Designing an antibody Fv against a YdeI/OmpD-associated family protein

The target is a bacterial protein of the YdeI/OmpD-associated family. Its binding site is mostly helical and mixes charged and hydrophobic side chains.

Target sequence: MKKDFSSLKRPKYPMPEFIDEALAKHKLYEKYESRPAYQQNDYIHWISSAKREETRQKRLLQMLDELKKGGKYMNMEYKGK

Starting heavy chain (HC) and light chain (LC): VH: QVQLQESGPGLVKPSETLSLTCTVSGFSISLRYWHWVRQAPGKGLEWLGVIDLFGIPTYNTPFTSRLTISVDTSKNQFSLKLSSVTAADTAVYYCARSRSLALAHWGQGTLVTVSS VL: EIVLTQSPDFQSVTPKEKVTITCRASQSVESNLHWYQQKPDQSPKLLIKHASKLESGIPSRFSGSGSGTDFTLTINSLEAEDAATYYCQQAYSDIETFGQGTKLEIK

Computed backbone of the complex, before any changes:
């Protein structure tokens, strides 16, 4: 189910290839798409804006883990799915 | 542009270990999925395995006991080791990078012959 | 293991004709099916990704269709340079597989 991004207060960021591929490869696309639009968009920005590749990798790993386990969003408590 | 080049011995004796390195240039090895594929003379393509962006490999079932894929980020390289080789392992070996899960970039390929 | 079966194994074709190659998966791969061309003594080259998306730089005479288990690569108006072996590949499973290949020759 696709979320409505029209109410975002920030720019909608395009999906980078490396995040897209990681979500598909680890079978987490449905869990990602079940998140609120602001979380989907913020994950992309947060991961992509890191200046060092090692930080981008760490943030990507954290997103994948949070999607797998649920309950968190960028290390913050989240009461949804 | 992304360039991949396989290197290693072209001749390996039976029962020994086949060892190949893929050197990546024009692009960082980090944050990507790196594959090995081989092709025996006159035969089709055979997928061997992949190493993911966290350094965790997945191997095709017949190779799980003999195959090791690894990454050396300091050299921008990834490697294949196939132990206990036989004549059936004679093939052209390709390294490849996926993009959107498709194998978009391929090395030139290197022939490895297993012979006494 | 997901087995991909291509048909035909071999086809001798006349230039400017339409060529159709099929790939059948033993179980659904959704749209995660990709097509490659390999000319003699060359590396494989990606043609079509995700069943129907033409890779950048590939001539528009190539097209792909299908989803699930049945997929088709089509070459509209074959050219002499299209003589090659064609492979389908699935990346839906953690263990990826190729079809056995289809060799096209020019009459």

The site spans two stretches of the target, Glu17 to Lys27 and Glu53 to Leu64. Binder residues carry HC or LC and are numbered sequentially along each chain; residues without either label belong to the target. All structures and outcomes here are computed predictions, unverified by experiment. Each variant is compared with the baseline, the best design so far.

Is binding diminished in the HC L53M + S100H variant? Yes, it is predicted to be. In the starting design, HC Leu53 rests against Leu60 and the backbone of HC Ser100 hydrogen-bonds to Glu21. The variant cannot be placed reliably on the target, so the cause is unclear.

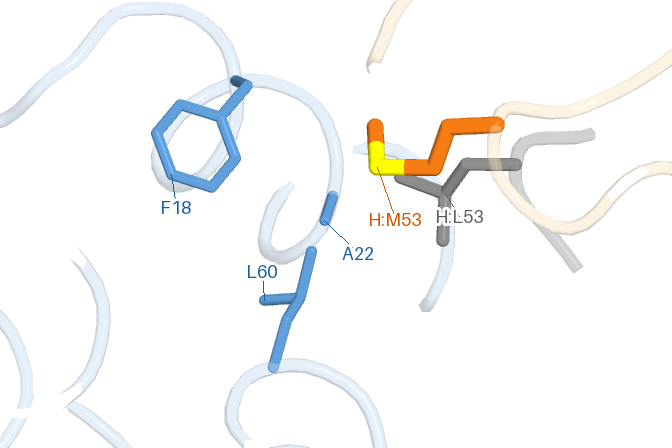
HC L53M near target Phe18, Ala22 and Leu60, with the old side chain gray, the new one orange and target residues blue. Dashes in these pictures mark polar contacts in a single prediction; the discussion ignores those that don't recur across predictions.

How does HC L53I + R99A with LC D94R compare with the baseline? It probably outperforms it, and becomes the new baseline. HC Ile53 reaches Leu61 as well as Leu60 and adds a backbone hydrogen bond to Gln57, suggesting that its branching suits this hydrophobic patch. HC Ala99 gives up most of the arginine's contact with Glu17, while LC Arg94 loses the aspartate's faint contact with Lys25. Elsewhere, HC Arg32 gains a salt bridge to Glu17, and the backbones of HC Ser100 and HC Leu101 bond to Glu17 and Glu21 respectively.

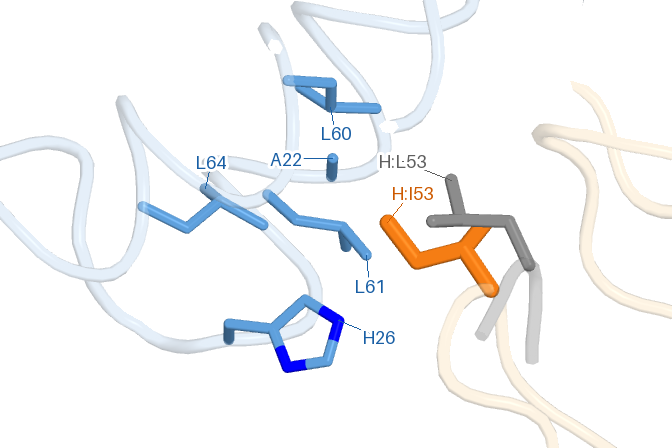
HC L53I beside target Leu60, Leu61 and Leu64.

Does HC R32Y + Y33F with LC E96I hold the target more tightly? Seemingly not; its predicted grip loosens greatly. No dependable pose emerges, but the substitutions remove the charges that pair HC Arg32 with Glu17 and LC Glu96 with Lys25, along with the HC Tyr33 hydroxyl that can bond to His26.

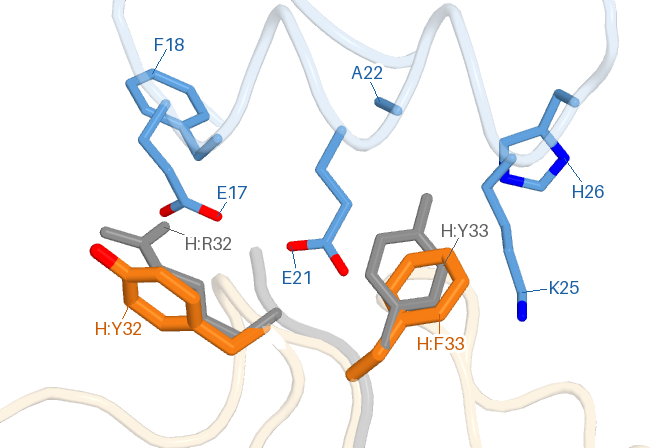
HC Y33F + R32Y laid onto the baseline pose, near target Glu17, Phe18 and His26.

Would HC I53Y + S98D compromise the binder's hold? Yes, severely, according to the prediction, which leaves the pose unresolved. Tyrosine may be too bulky where HC Ile53 meets Leu60 and Leu61, and aspartate puts a negative charge where HC Ser98 hydrogen-bonds to the acidic Glu21.

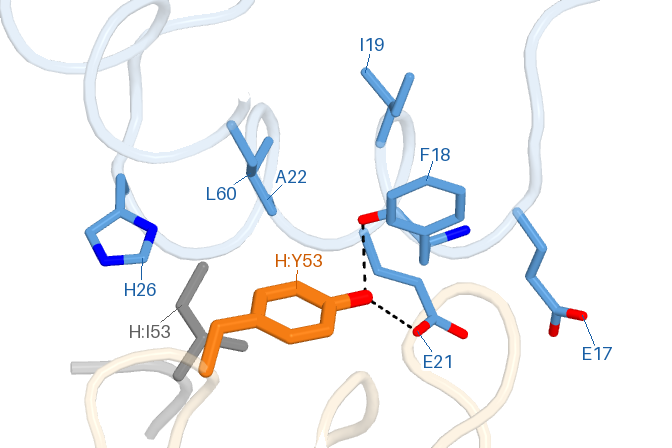
HC I53Y with target Phe18, Ala22, His26 and Leu60.

Is binding diminished in the HC R32Y + A104L variant? No; predicted binding is enhanced, and both substitutions carry forward. HC Tyr32 keeps the contact with Phe18 but gives up the Glu17 salt bridge. HC Ser30 now packs against Gln57, while the recently gained backbone bonds of HC Ser100 and HC Leu101 disappear. An aromatic neighbor may suit Phe18, though HC Leu104, which like the alanine makes no lasting target contact, could help indirectly.

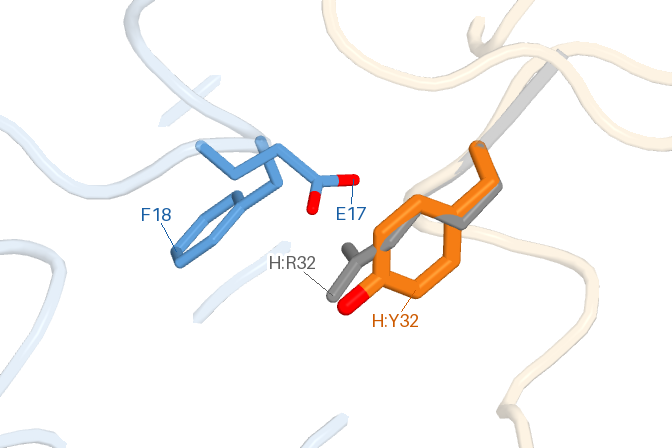
HC R32Y beside target Glu17 and Phe18.

How does HC S30G + L31F + S98E fare against the baseline? It probably underperforms by a wide margin. HC Gly30 retains only the backbone bond to Gln57. HC Phe31 adds Glu53 and Arg56 to the leucine's contacts, and HC Glu98 trades the Glu21 hydrogen bond for a Lys25 salt bridge. However, HC Tyr33 loses its packing against Glu21 and Ala22, as does HC Ser28 against Glu53, so the larger side chains may unseat their neighbors.

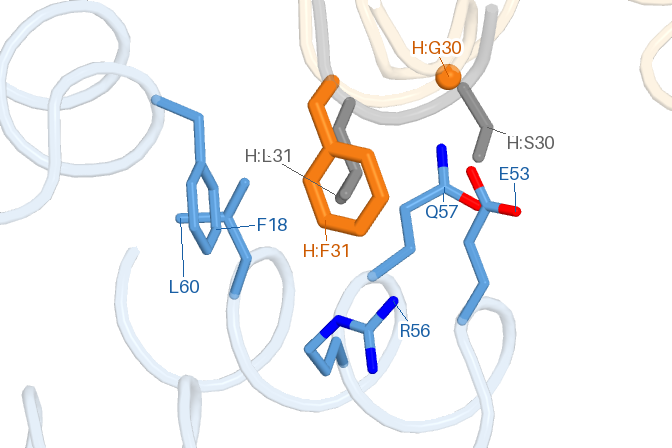
HC L31F + S30G near target Phe18, Glu53, Arg56 and Gln57.

Does the HC S30G + Y32R variant hold on more tightly? Seemingly not; its modelled grip is much looser. HC Gly30 loses the serine's bond and packing with Gln57, and HC Arg32 leaves Phe18 without recovering its earlier salt bridge. HC Leu31 gains Glu53, but HC Ser28 no longer packs there and HC Ile53 loses Leu61. Glycine may make this part of the loop too flexible.

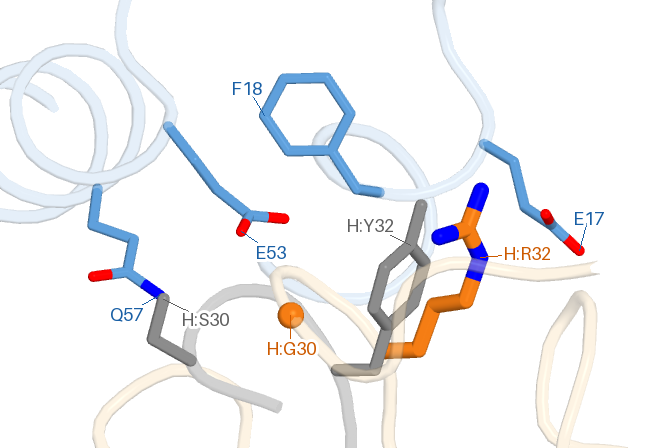
HC S30G + Y32R near target Glu17, Phe18, Glu53 and Gln57.

Would HC I53L + S100N compromise the hold? Yes, a large loss is predicted. HC Leu53 keeps Leu60 but loses Leu61 and the Gln57 bond, and HC Ser30 stops packing against Gln57. HC Asn100 hydrogen-bonds to Asp20, whereas serine only grazes Glu17 and Glu21, but this apparently cannot compensate.

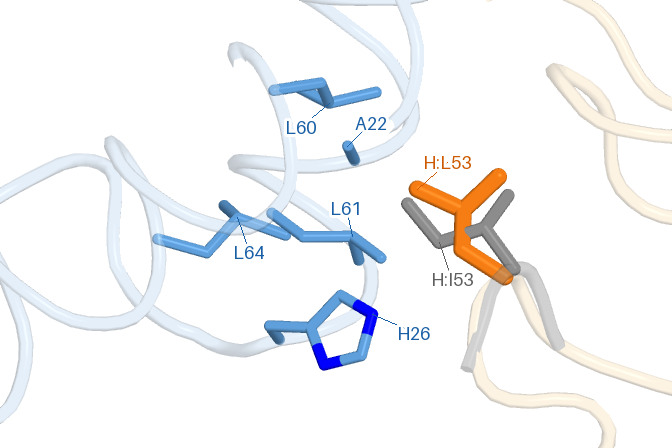
HC I53L beside target Leu60, Leu61 and Leu64.

Is binding diminished by HC S30R + F54S with LC Y92R? No, it is predicted to be about the same, and the baseline stays. HC Ser54 abandons nearly all the phenylalanine's contact with His26, Leu61 and Leu64. LC Arg92 keeps the backbone bond to Lys27 but brings a like charge close. Gains may offset these costs: HC Arg30 extends beyond Gln57 to Glu53 and Glu54, and the backbones of HC Ser100 and HC Leu101 bond to Glu21.

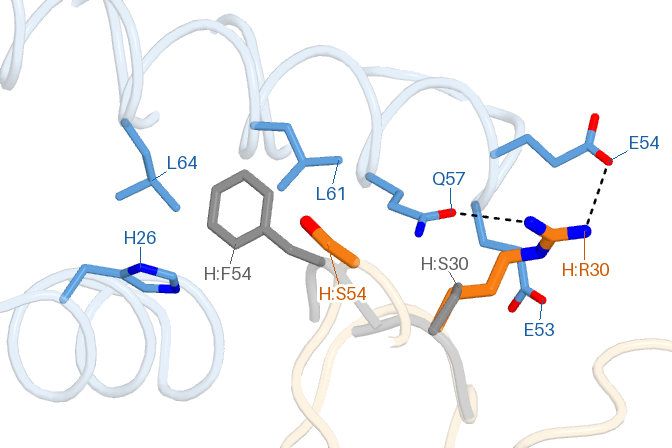
HC S30R + F54S near target Glu53, Glu54, Gln57 and Leu61.

How does HC S30N + I53W + F54L compare with the baseline? It probably falls far short. HC Asn30 shifts from Gln57 to Glu53, where HC Ser28 loses its packing. HC Trp53 lies against Gln57 and Leu60 without the backbone bond or Leu61, and HC Leu54 keeps only Leu61. Poorer coverage of the hydrophobic patch may outweigh a new bond from HC Ser100 to Asp20.

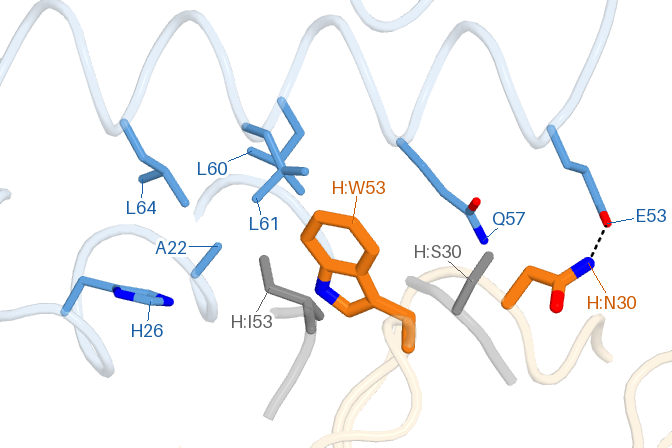
HC I53W + S30N near target Glu53, Gln57, Leu60 and Leu61.

Does HC Y33F + L101R grip the target more tightly? Seemingly not; the predicted grip is far weaker, with no trustworthy pose. Phenylalanine cannot make the hydrogen bond from HC Tyr33 to His26. HC Leu101 lies against Glu21, Ala24 and Lys25, where arginine might fit poorly or be repelled by the lysine.

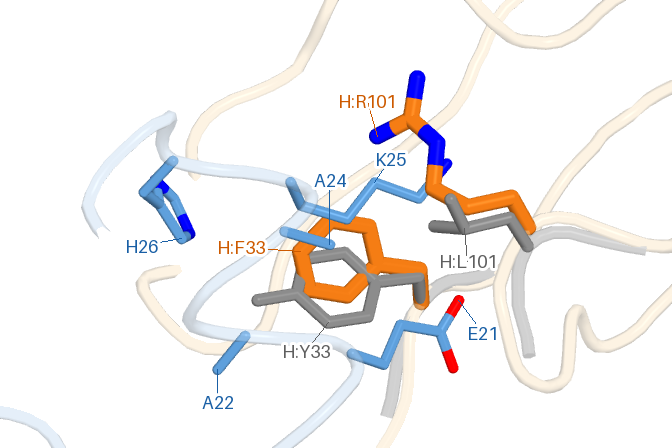
HC Y33F + L101R laid onto the baseline pose, near target Glu21, Ala24, Lys25 and His26.

Would HC L31Q + S100K compromise the hold? Yes, it is expected to weaken sharply. Glutamine puts a polar group where HC Leu31 meets Phe18 and Gln57, and lysine needs more room than HC Ser100 beside Glu17 and Glu21. Without a reliable pose, both explanations are tentative.

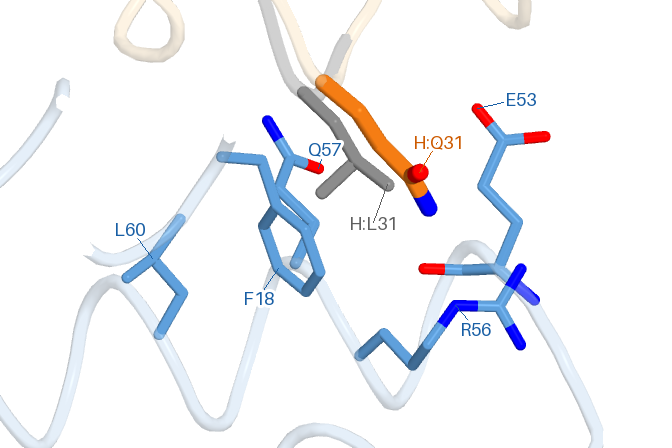
HC L31Q laid onto the baseline pose, near target Phe18, Arg56 and Gln57.

Is binding diminished in the HC I53L + S98E variant? Yes, predicted binding is greatly diminished, and the pose is uncertain. Both substitutions have appeared in other weak variants. Leucine may again forfeit the contacts of HC Ile53 with Gln57 and Leu61, while glutamate may be repelled by Glu21, the partner of HC Ser98.

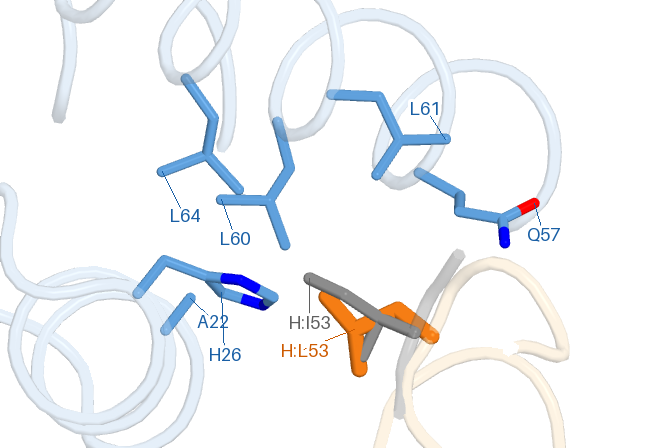
HC I53L laid onto the baseline pose, near target Gln57, Leu60 and Leu61.

How does HC S28G with LC R94D fare against the baseline? It probably outperforms it, and takes its place. LC Asp94 forms a salt bridge with Lys27, a plausible gain over an arginine with no stable partner. HC Gly28 loses the serine's hydrogen bond and packing with Glu53, but the HC Ser30 backbone and HC Leu31 now engage that residue, suggesting that the loop resettles.

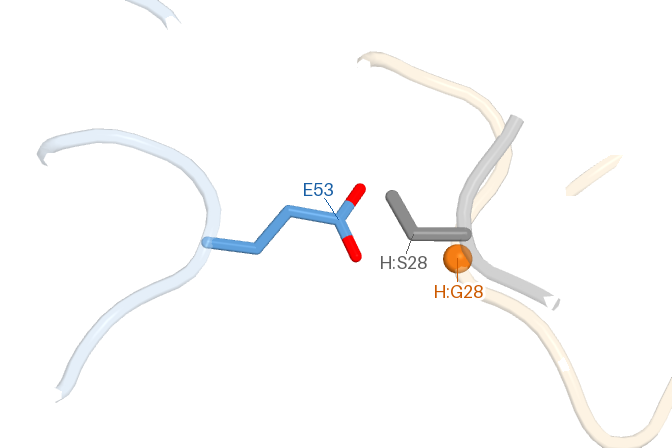
HC S28G beside target Glu53.

Does HC A99K + L101I hold on more tightly? Seemingly not; its computed grip loosens greatly, and no clear pose is found. HC Ala99 now sits against Glu17, perhaps leaving little room for lysine despite the favorable charge. Isoleucine may also fit less well than HC Leu101 against Glu21, Ala24 and Lys25.

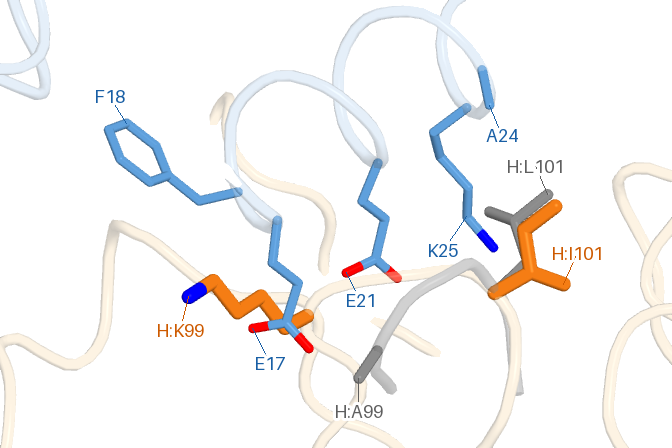
HC L101I + A99K laid onto the baseline pose, near target Glu17, Glu21, Ala24 and Lys25.

Would HC G28V + L31I + A99D compromise the hold? Yes, the predicted loss is large. The pose is too uncertain to show why, but HC Asp99 would face the like-charged Glu17. Valine adds bulk where HC Gly28 skims Glu53, and isoleucine could disturb the fit of HC Leu31 among Phe18, Glu53, Arg56 and Gln57.

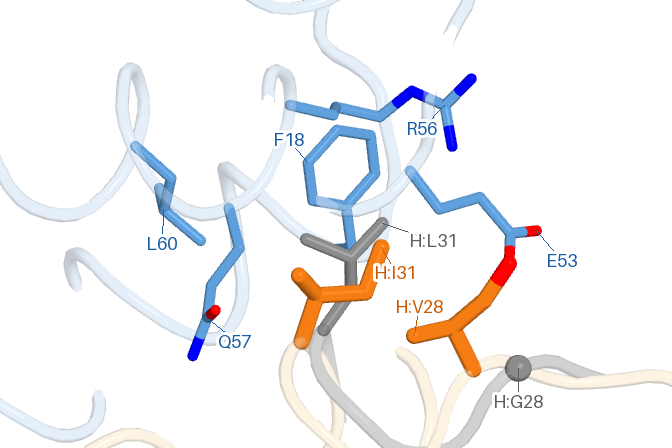
HC L31I + G28V near target Phe18, Glu53, Arg56 and Gln57.

The best design overall carries HC S28G + R32Y + L53I + R99A + A104L, with the LC back at its starting sequence. It is predicted to bind far better than the starting design, with moderate confidence in the modelled interface.

Final sequences: VH: QVQLQESGPGLVKPSETLSLTCTVSGFGISLYYWHWVRQAPGKGLEWLGVIDIFGIPTYNTPFTSRLTISVDTSKNQFSLKLSSVTAADTAVYYCARSASLALLHWGQGTLVTVSS VL: EIVLTQSPDFQSVTPKEKVTITCRASQSVESNLHWYQQKPDQSPKLLIKHASKLESGIPSRFSGSGSGTDFTLTINSLEAEDAATYYCQQAYSDIETFGQGTKLEIK

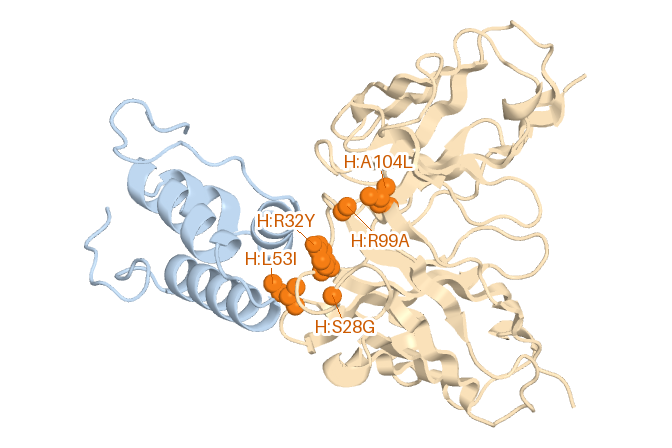
The whole final complex, with the target pale blue, the binder pale orange and side chains that differ from the start as orange spheres.

What does this target want from a binder? Every variant combines substitutions, so individual preferences are inferences. The predictions favor hydrophobic side chains of the appropriate shape: HC Leu31 and HC Tyr32 on Phe18, HC Ile53 on Leu60 and Leu61, and HC Leu101 against Glu21, Ala24 and Lys25. HC Phe54 covers His26, Leu61 and Leu64, although serine is tolerated there alongside other changes.

Around these, they favor hydrogen bonds from HC Tyr33 to His26, HC Ser98 to Glu21, and HC Ser30 to Glu53 and Gln57, with small residues at HC positions 28 and 99. Opposite charges pair HC Arg97 with Glu17, LC Glu96 with Lys25, and LC Asp94 with Lys27. They disfavor variants with an acid at HC position 98, glycine at HC position 30, a large aromatic at HC position 53 or phenylalanine at HC position 33, as well as the tested replacements of HC Leu31, HC Ser100 and HC Leu101.